Engineer: A binder at this site has to cover a patch of aromatic and aliphatic side chains while satisfying the acidic residues and exposed backbone around it. The target is a haloacid dehalogenase from the Parcubacteria group.

The target sequence is: MDNIWHNLKTRYRKFEEERRALATLSQEIRRSSKSLIHRILHHQSKEPAREIAVIKKLVDKVLLALRRNPDLYLVRSVAEGMEEYVELIFLECYRQNSNKILKYLPEDLDHEALIGGIADTSGELVRLARAKVDLAEAEKVHQYILELYEHFLDLEVSRNNKLRSKMEEVRRNMLRLEDTIFELKLKLPVK

The starting minibinder is: MSDREIEELVAELREAARNARGRRATREAMRIIKKAAEKYDDPMFVFALILLFVHFAYRHRRRRR

The two are predicted to dock like this:
């Protein structure tokens, strides 16, 4: 009886230690990804792929722990970290206009992290277009967001609140960018 | 990419969502998507395929097919 109770307490404590360690790694993934996104948007990173490779090592550690103990998927910072990392990857794909960086996207991510990251990329693309104050870039970003939104419309999701919420976020970013394009066109010389 | 090649990708993604669950389905789908991405170097196309897979995964999970 006492040995059984001791074993249960030991297993519980070990799980809590693993949970805390995983949360710490996931918060670092999120912080490092947000930092790199910011530097990409402000042209302050010369070789983003090298920094992405470093962050991927942390991502691989988290995914390995999740394969060993799937109950750790319930840790909210894990989802937030993975979502931010997905956003980083897709932002860099857009910047390079190439799928080459996609090799750093793990194949066994949760699908909500994939959706969240793709949708959040639309927000960062709007920030990119506004930071450049460049009509050509704004129209390129608008075309990307329009195509993304059309794909969301083709998804007939009536019971998926997460997906529907992300579709509305993309729509708002599309409309915001249309306003930005209109403002830029008003400032251009008439010839 | 031809319409036929797109239809074949869609069928593969639907099958991946049907035949596995959770991260295993995602792993198979991402393998399919990354291979397509090597042939068609357009990030927006990849975005579309991921969204489509997630749609199938949500529908399959609720319908238990």
């Amino acid at each position: 009886m006492d040995n059984i109770w001791h074993n249960l307490k030991t297993r519980y404590r070990k799980f809590e230690e693993e949970r805390r360690a995983l949360a710490t790694l996931s918060q670092e993934i999120r912080r490092s990804s947000k930092s790199l996104i910011h530097r990409i948007l402000h042209h302050q990173s010369k070789e983003p792929a090298r920094e992405i490779a470093v962050i991927k090592k942390l991502v691989d550690k988290v995914l390995l722990a999740l394969r060993r103990n799937p109950d750790l998927y319930l840790v909210r910072s894990v989802a937030e970290g993975m979502e931010e990392y997905v956003e980083l990857i897709f932002l860099e794909c857009y910047r390079q206009n190439s799928n080459k960086i996609l090799k750093y996207l793990p194949e066994d991510l949760d699908h909500e992290a994939l959706i969240g990251g793709i949708a959040d990329t639309s927000g960062e693309l709007v920030r990119l277009a506004r930071a450049k104050v460049d009509l050509a870039e704004a129209e390129k970003v608008h075309q990307y967001i329009l195509e993304l939104y059309e794909h969301f419309l083709d998804l007939e999701v009536s019971r998926n609140n997460k997906l529907r919420s992300k579709m509305e976020e993309v729509r708002r970013n599309m409309l915001r960018l249309e306003d930005t394009i209109f403002e830029l066109k008003l400032k251009l010389p008439v010839k | 990419m031809s319409d036929r090649e797109i239809e074949e990708l869609v069928a593969e993604l639907r099958e991946a969502a049907r035949n596995a669950r959770g991260r295993r389905a995602t792993r198979e789908a991402m393998r399919i998507i990354k291979k397509a991405a090597e042939k068609y170097d357009d990030p927006m196309f990849v975005f579309a395929l991921i969204l489509l897979f997630v749609h199938f995964a949500y529908r399959h999970r609720r319908r238990r097919r």

Analyst: The structures and every effect on binding come from a model's predictions, not from measurement. Residues we name up to number 65 are the binder's, and higher numbers are the target's. The binder's helix 3 lays P43, V46, F47, I50 and V54 along the nonpolar patch. Helix 2 meets an acidic target loop, pairing R27 with D108 and K34 with E107, and the loop between these helices sits against target S98 and N99. Each candidate is built on the best design so far, the incumbent, and compared with it.

Engineer: What do K34M and A37L do in helix 2?

Analyst: Predicted affinity is far lower. K34 forms a salt bridge with target E107 and a hydrogen bond to the L105 backbone, and methionine can replace neither. Leucine adds bulk where A37 rests against N99. The candidate cannot be placed reliably on the target, so its contacts are unknown, and either substitution could be responsible.

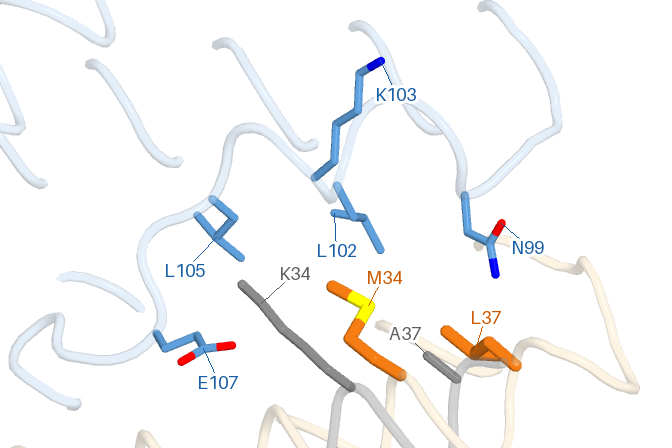
K34M and A37L near target N99, L102, L105 and E107, with old side chains in gray, new ones in orange and target residues in blue. These views use one predicted model apiece and draw its polar contacts as dashes; only those that persist from model to model count as bonds in the text.

Engineer: What about D42N in the loop with I50M in helix 3?

Analyst: That candidate comes out behind in the prediction. Residue 42 only grazes target N99 in either form. I50 sits against F90, L114 and I118, whereas methionine keeps F90 and I118 but misses L114. The salt bridge from R27 to D108 also goes. Branched isoleucine may fill this patch better, though D42N could share the blame.

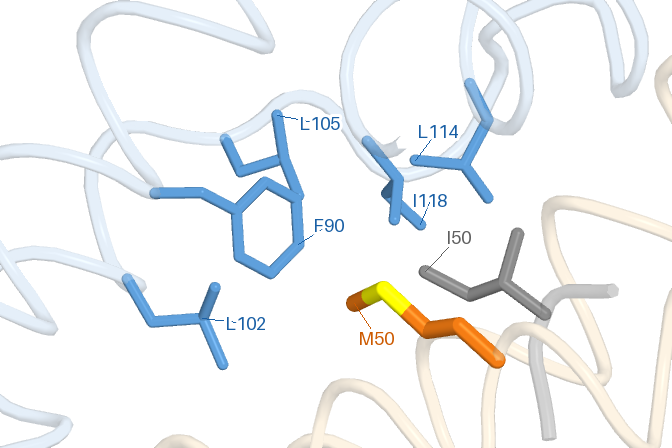
I50M among target F90, L114 and I118.

Engineer: How do P43K and V54I fare?

Analyst: They rank far lower, with no dependable binding geometry. P43 begins helix 3 against target C93, N97 and S98, and V54 touches H111 and I115. A long, charged lysine may be hard to accommodate at 43, but its effect cannot be separated from that of enlarging 54.

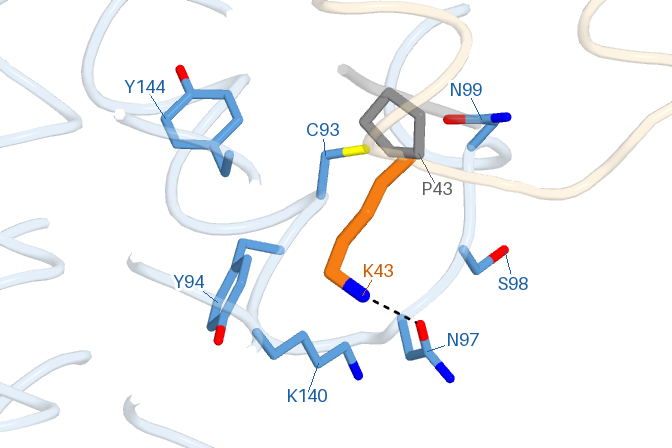
P43K near target C93, Y94, N97 and S98.

Engineer: And D41N alone?

Analyst: It is predicted to be harmful. In the binder's loop, D41 hydrogen-bonds to target S98 and the N99 backbone. Asparagine keeps the backbone bond and still touches S98, but no longer hydrogen-bonds to it, plausibly because an amide is a weaker acceptor than a carboxylate. R27 again loses its salt bridge.

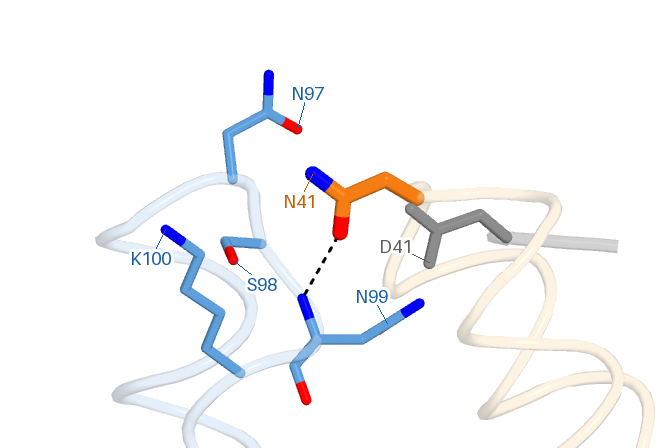
D41N beside target N97, S98 and N99.

Engineer: What happens with P43A and F47L?

Analyst: The pair falls far behind in the prediction. Both substitutions shrink nonpolar side chains on helix 3, one facing target C93 and the other F90. Lost packing is one possibility, but the modelled complex is too uncertain to show new contacts, and neither substitution is isolated.

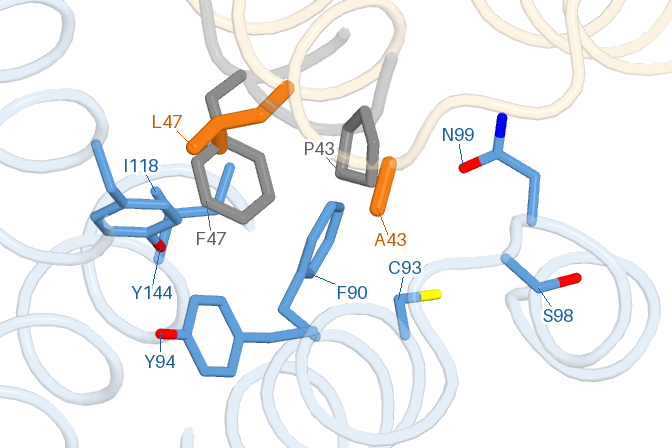
P43A and F47L with target F90, C93, Y94 and Y144.

Engineer: What does P43D do by itself?

Analyst: Predicted affinity is much lower, and here position 43 alone accounts for it. No trustworthy arrangement emerges to inspect. My inference is that a carboxylate pays heavily for shedding water where proline nestles against target C93. The starting design is still the incumbent.

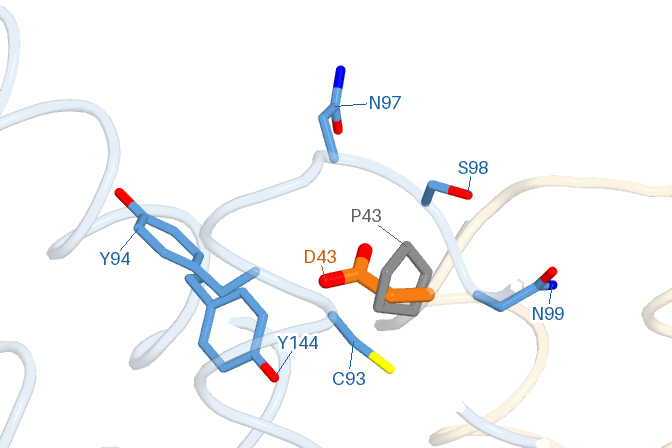
P43D near target C93, Y94, N97 and S98.

Engineer: How about R31E with A37V in helix 2?

Analyst: Together they are predicted to be very harmful, leaving the binder without a well-defined position. R31 only brushes target E107, but glutamate would bring a like charge near it. Valine adds a branch where A37 meets N99, and suits a helix less well. Either could matter.

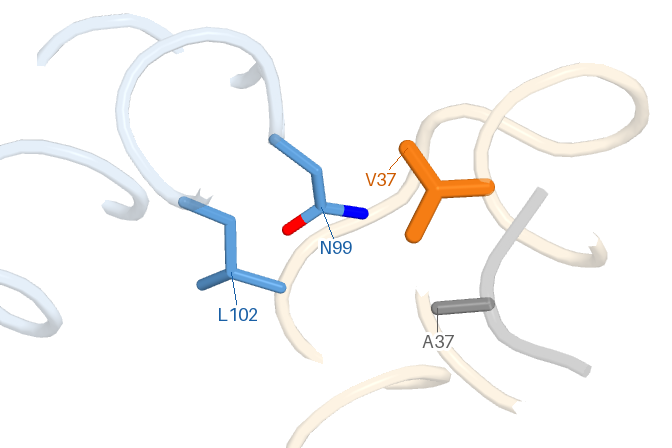
A37V next to target N99 and L102.

Engineer: And V46N in helix 3?

Analyst: It is predicted to be harmless, ranking about level, so the incumbent stays. Valine contacts target L102, while asparagine leans toward the polar N99. Elsewhere T26 gains a hydrogen bond to target H111 as Y58 loses its own, so gains and losses may cancel.

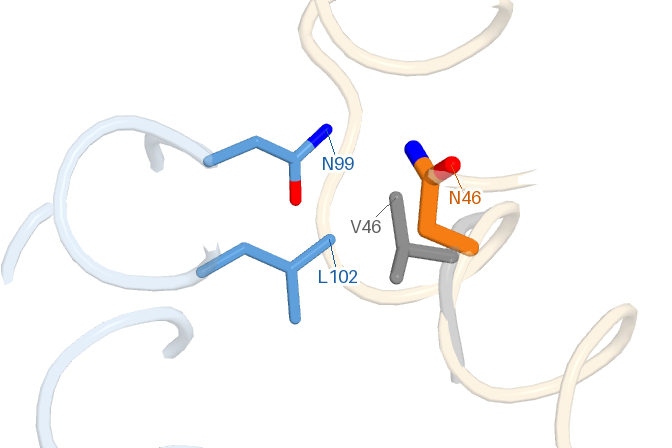
V46N near target N99 and L102, with the old binder laid onto the new pose.

Engineer: What comes of P43V?

Analyst: Predicted affinity is higher, and this candidate becomes the incumbent. Valine touches target C93, N97 and S98 just as proline does, so its own contacts do not explain the gain. The binder seems to settle differently: T26 and the G22 backbone gain hydrogen bonds to H111, V46 moves from L102 to N99, and D41 lets go of S98. Valine may allow that adjustment while staying compact and nonpolar.

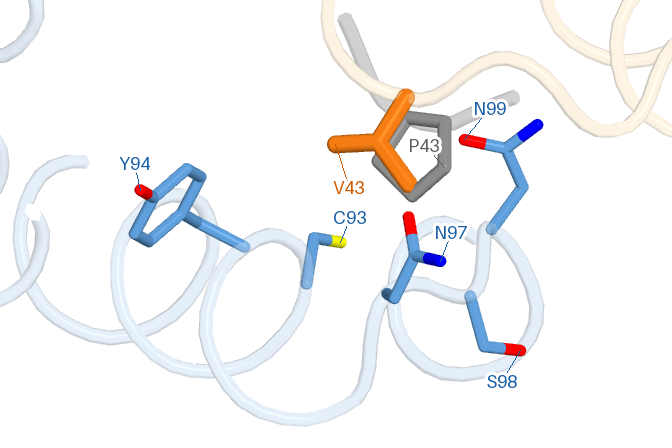
P43V near target C93, N97 and S98, with the old binder laid onto the new pose.

Engineer: With V43 in place, what do G22N and A37G do?

Analyst: They rank lower. The backbone hydrogen bond from loop residue G22 to target H111 disappears, and asparagine finds no lasting contact. Glycine at 37 trades packing against N99 for a backbone hydrogen bond to it. The lost bond at 22 or a floppier helix 2 could outweigh a new salt bridge between R31 and E107.

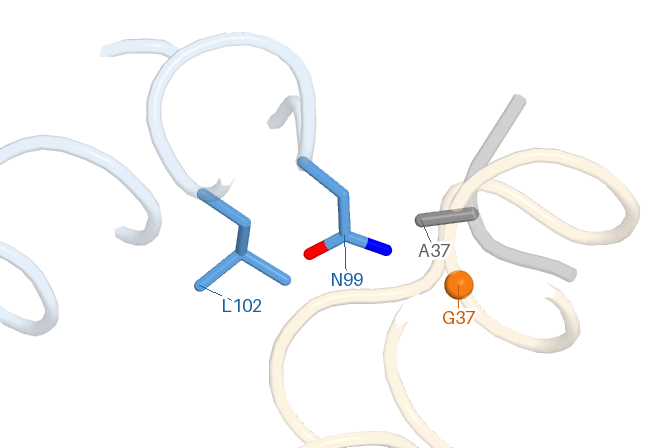
A37G next to target N99 and L102.

Engineer: What about H55L and Y58M, further along helix 3?

Analyst: Predicted affinity is lower. Leucine still touches target H151 and L155, but gives up histidine's hydrogen bond to H151 and its contact with D154. Methionine keeps L155 but loses tyrosine's reach to L163, and R61 loses a salt bridge to E112. This partly polar end of the site may prefer rings that can both pack and hydrogen-bond.

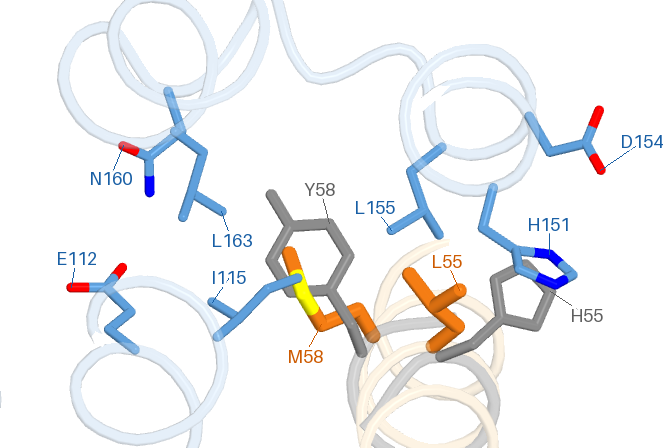
H55L and Y58M with target H151, D154, L155 and L163.

Engineer: How does V54I do alongside A57R?

Analyst: The combination comes out behind in the prediction. Residue 54 keeps target I115 but exchanges L114 for H111. A57 rests on H111, whereas arginine has no stable partner. G22 and T26 also lose hydrogen bonds to H111 and the L109 backbone, respectively, which suggests that extra bulk near H111 disturbs the neighbouring contacts.

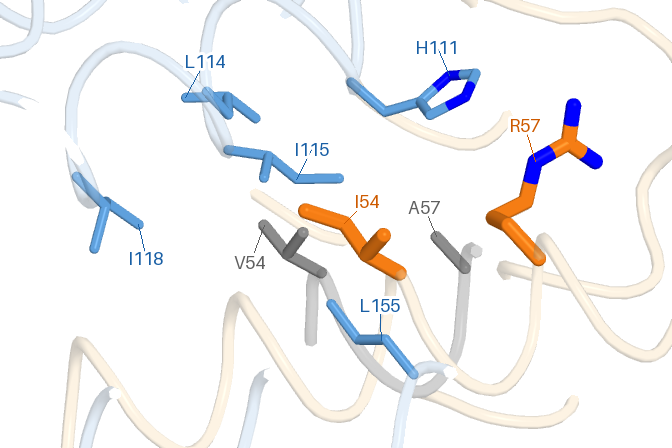
V54I and A57R near target H111, L114 and I115.

Engineer: And Y40T in the loop with A48K in helix 3?

Analyst: This candidate ranks higher, and both substitutions join V43 in the incumbent. Threonine keeps the hydrogen bond to target N99, which uses residue 40's backbone and needs no ring. A48 hardly reaches Y144 and E147, while lysine lies along both, forms a salt bridge with E147 and hydrogen-bonds to Q143. A long chain with a positive tip suits an aromatic ring beside an acid, although Y40T may contribute too.

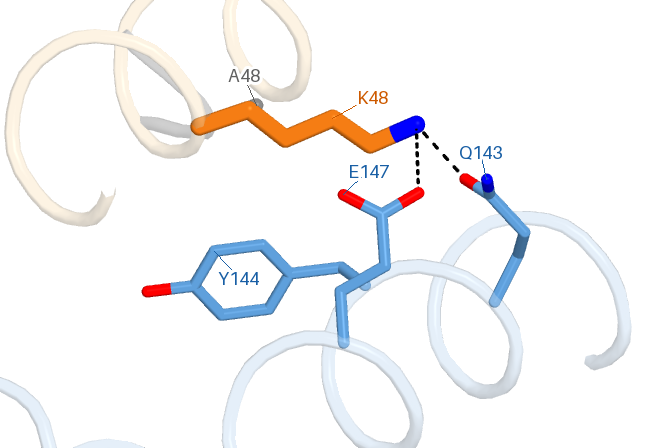
A48K with target Q143, Y144 and E147.

Engineer: What do V43I and L51W give?

Analyst: They are predicted to be harmful. Isoleucine keeps target C93 but swaps N97 and S98 for N99. Tryptophan keeps leucine's contacts with L148 and H151, leaves E147 and reaches I115 and I118. Meanwhile V46 loses touch with N99 and L102, so one or both larger side chains may prop part of helix 3 away from the target.

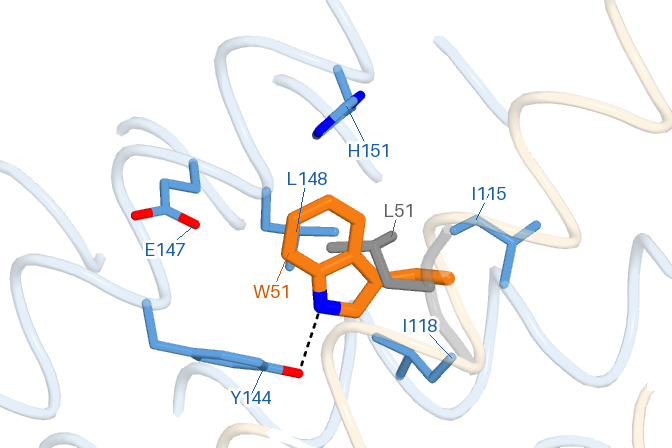
L51W among target I115, I118, L148 and H151.

Engineer: How about F47A and L51A?

Analyst: They come out ahead in the prediction and enter the incumbent. F47 contacts target F90, C93, Y94 and Y144, while alanine meets F90, I118 and Y144. Residue 51 gives up E147 and L148 but retains H151. Elsewhere R23 regains a hydrogen bond to Y73, and T26 switches its bond from the L109 backbone to H111. Smaller side chains may let the helix sit closer, though neither can be credited alone.

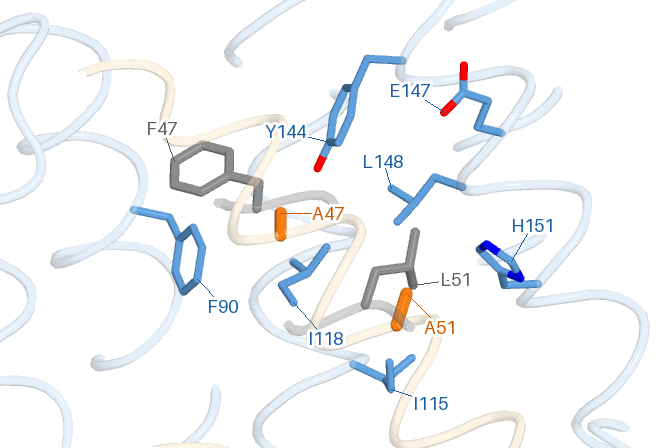
F47A and L51A with target F90, I118, Y144 and H151.

Engineer: What does A37I do?

Analyst: Predicted affinity is far lower, so A37 stays. Isoleucine keeps the contact with target N99 and adds L102, but K34, a helical turn away, loses its hydrogen bonds to the L102 and L105 backbones. The added bulk probably holds helix 2 too far off for those bonds to form.

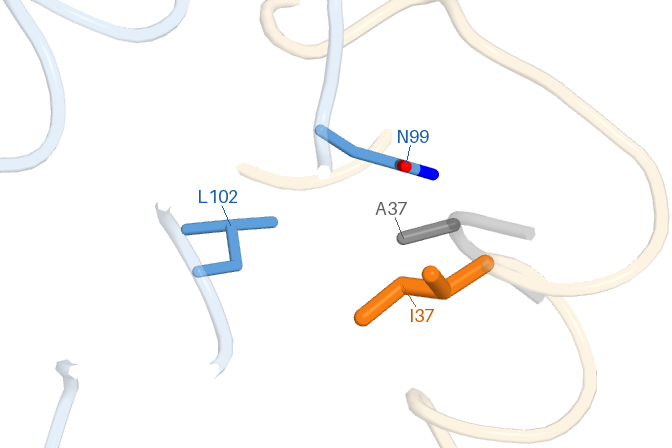
A37I next to target N99 and L102.

Engineer: Which design is best overall?

Analyst: The one carrying Y40T, P43V, F47A, A48K and L51A, whose predicted affinity is far higher than the starting design's and whose interface is modelled with confidence. Its sequence is: MSDREIEELVAELREAARNARGRRATREAMRIIKKAAEKTDDVMFVAKLIALFVHFAYRHRRRRR

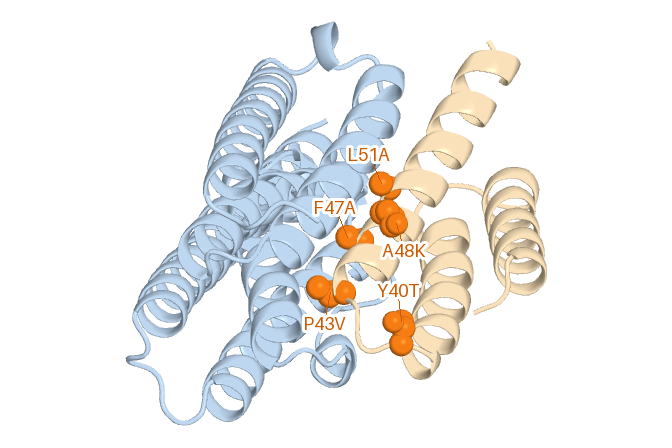
The whole final complex, with the target in pale blue, the binder in pale orange and side chains that differ from the start as orange spheres.

Engineer: So what does this target want from a binder?

Analyst: The predictions favor a nonpolar face on helix 3 built largely from modest side chains. V43 sits against target F90, C93 and Y94, and is the only gain traced to a single substitution. M44 reaches L125 and V141, I50 covers F90, L114 and I118, and V54 meets H111 and I115. Alanines at 47 and 51 are favored as a pair, while 46 tolerates asparagine in the starting design.

Around that face, they favor positive side chains opposite target acids: R27 with D108, K34 with E107 and the nearby backbone, K48 with E147, and R62 with E156. They also favor keeping the polar rings of H55 and Y58, and alanine at 37, where every candidate with a replacement ranks lower.

The clearest things to avoid are aspartate at 43 and a bulky branch at 37, and D41N is also predicted to weaken the starting design. Evidence against extra bulk at 51, 54 and 57 is less certain because it comes from paired substitutions. A larger side chain can gain contacts of its own while its neighbours lose theirs, so the predictions favor the size that lets both helices stay seated.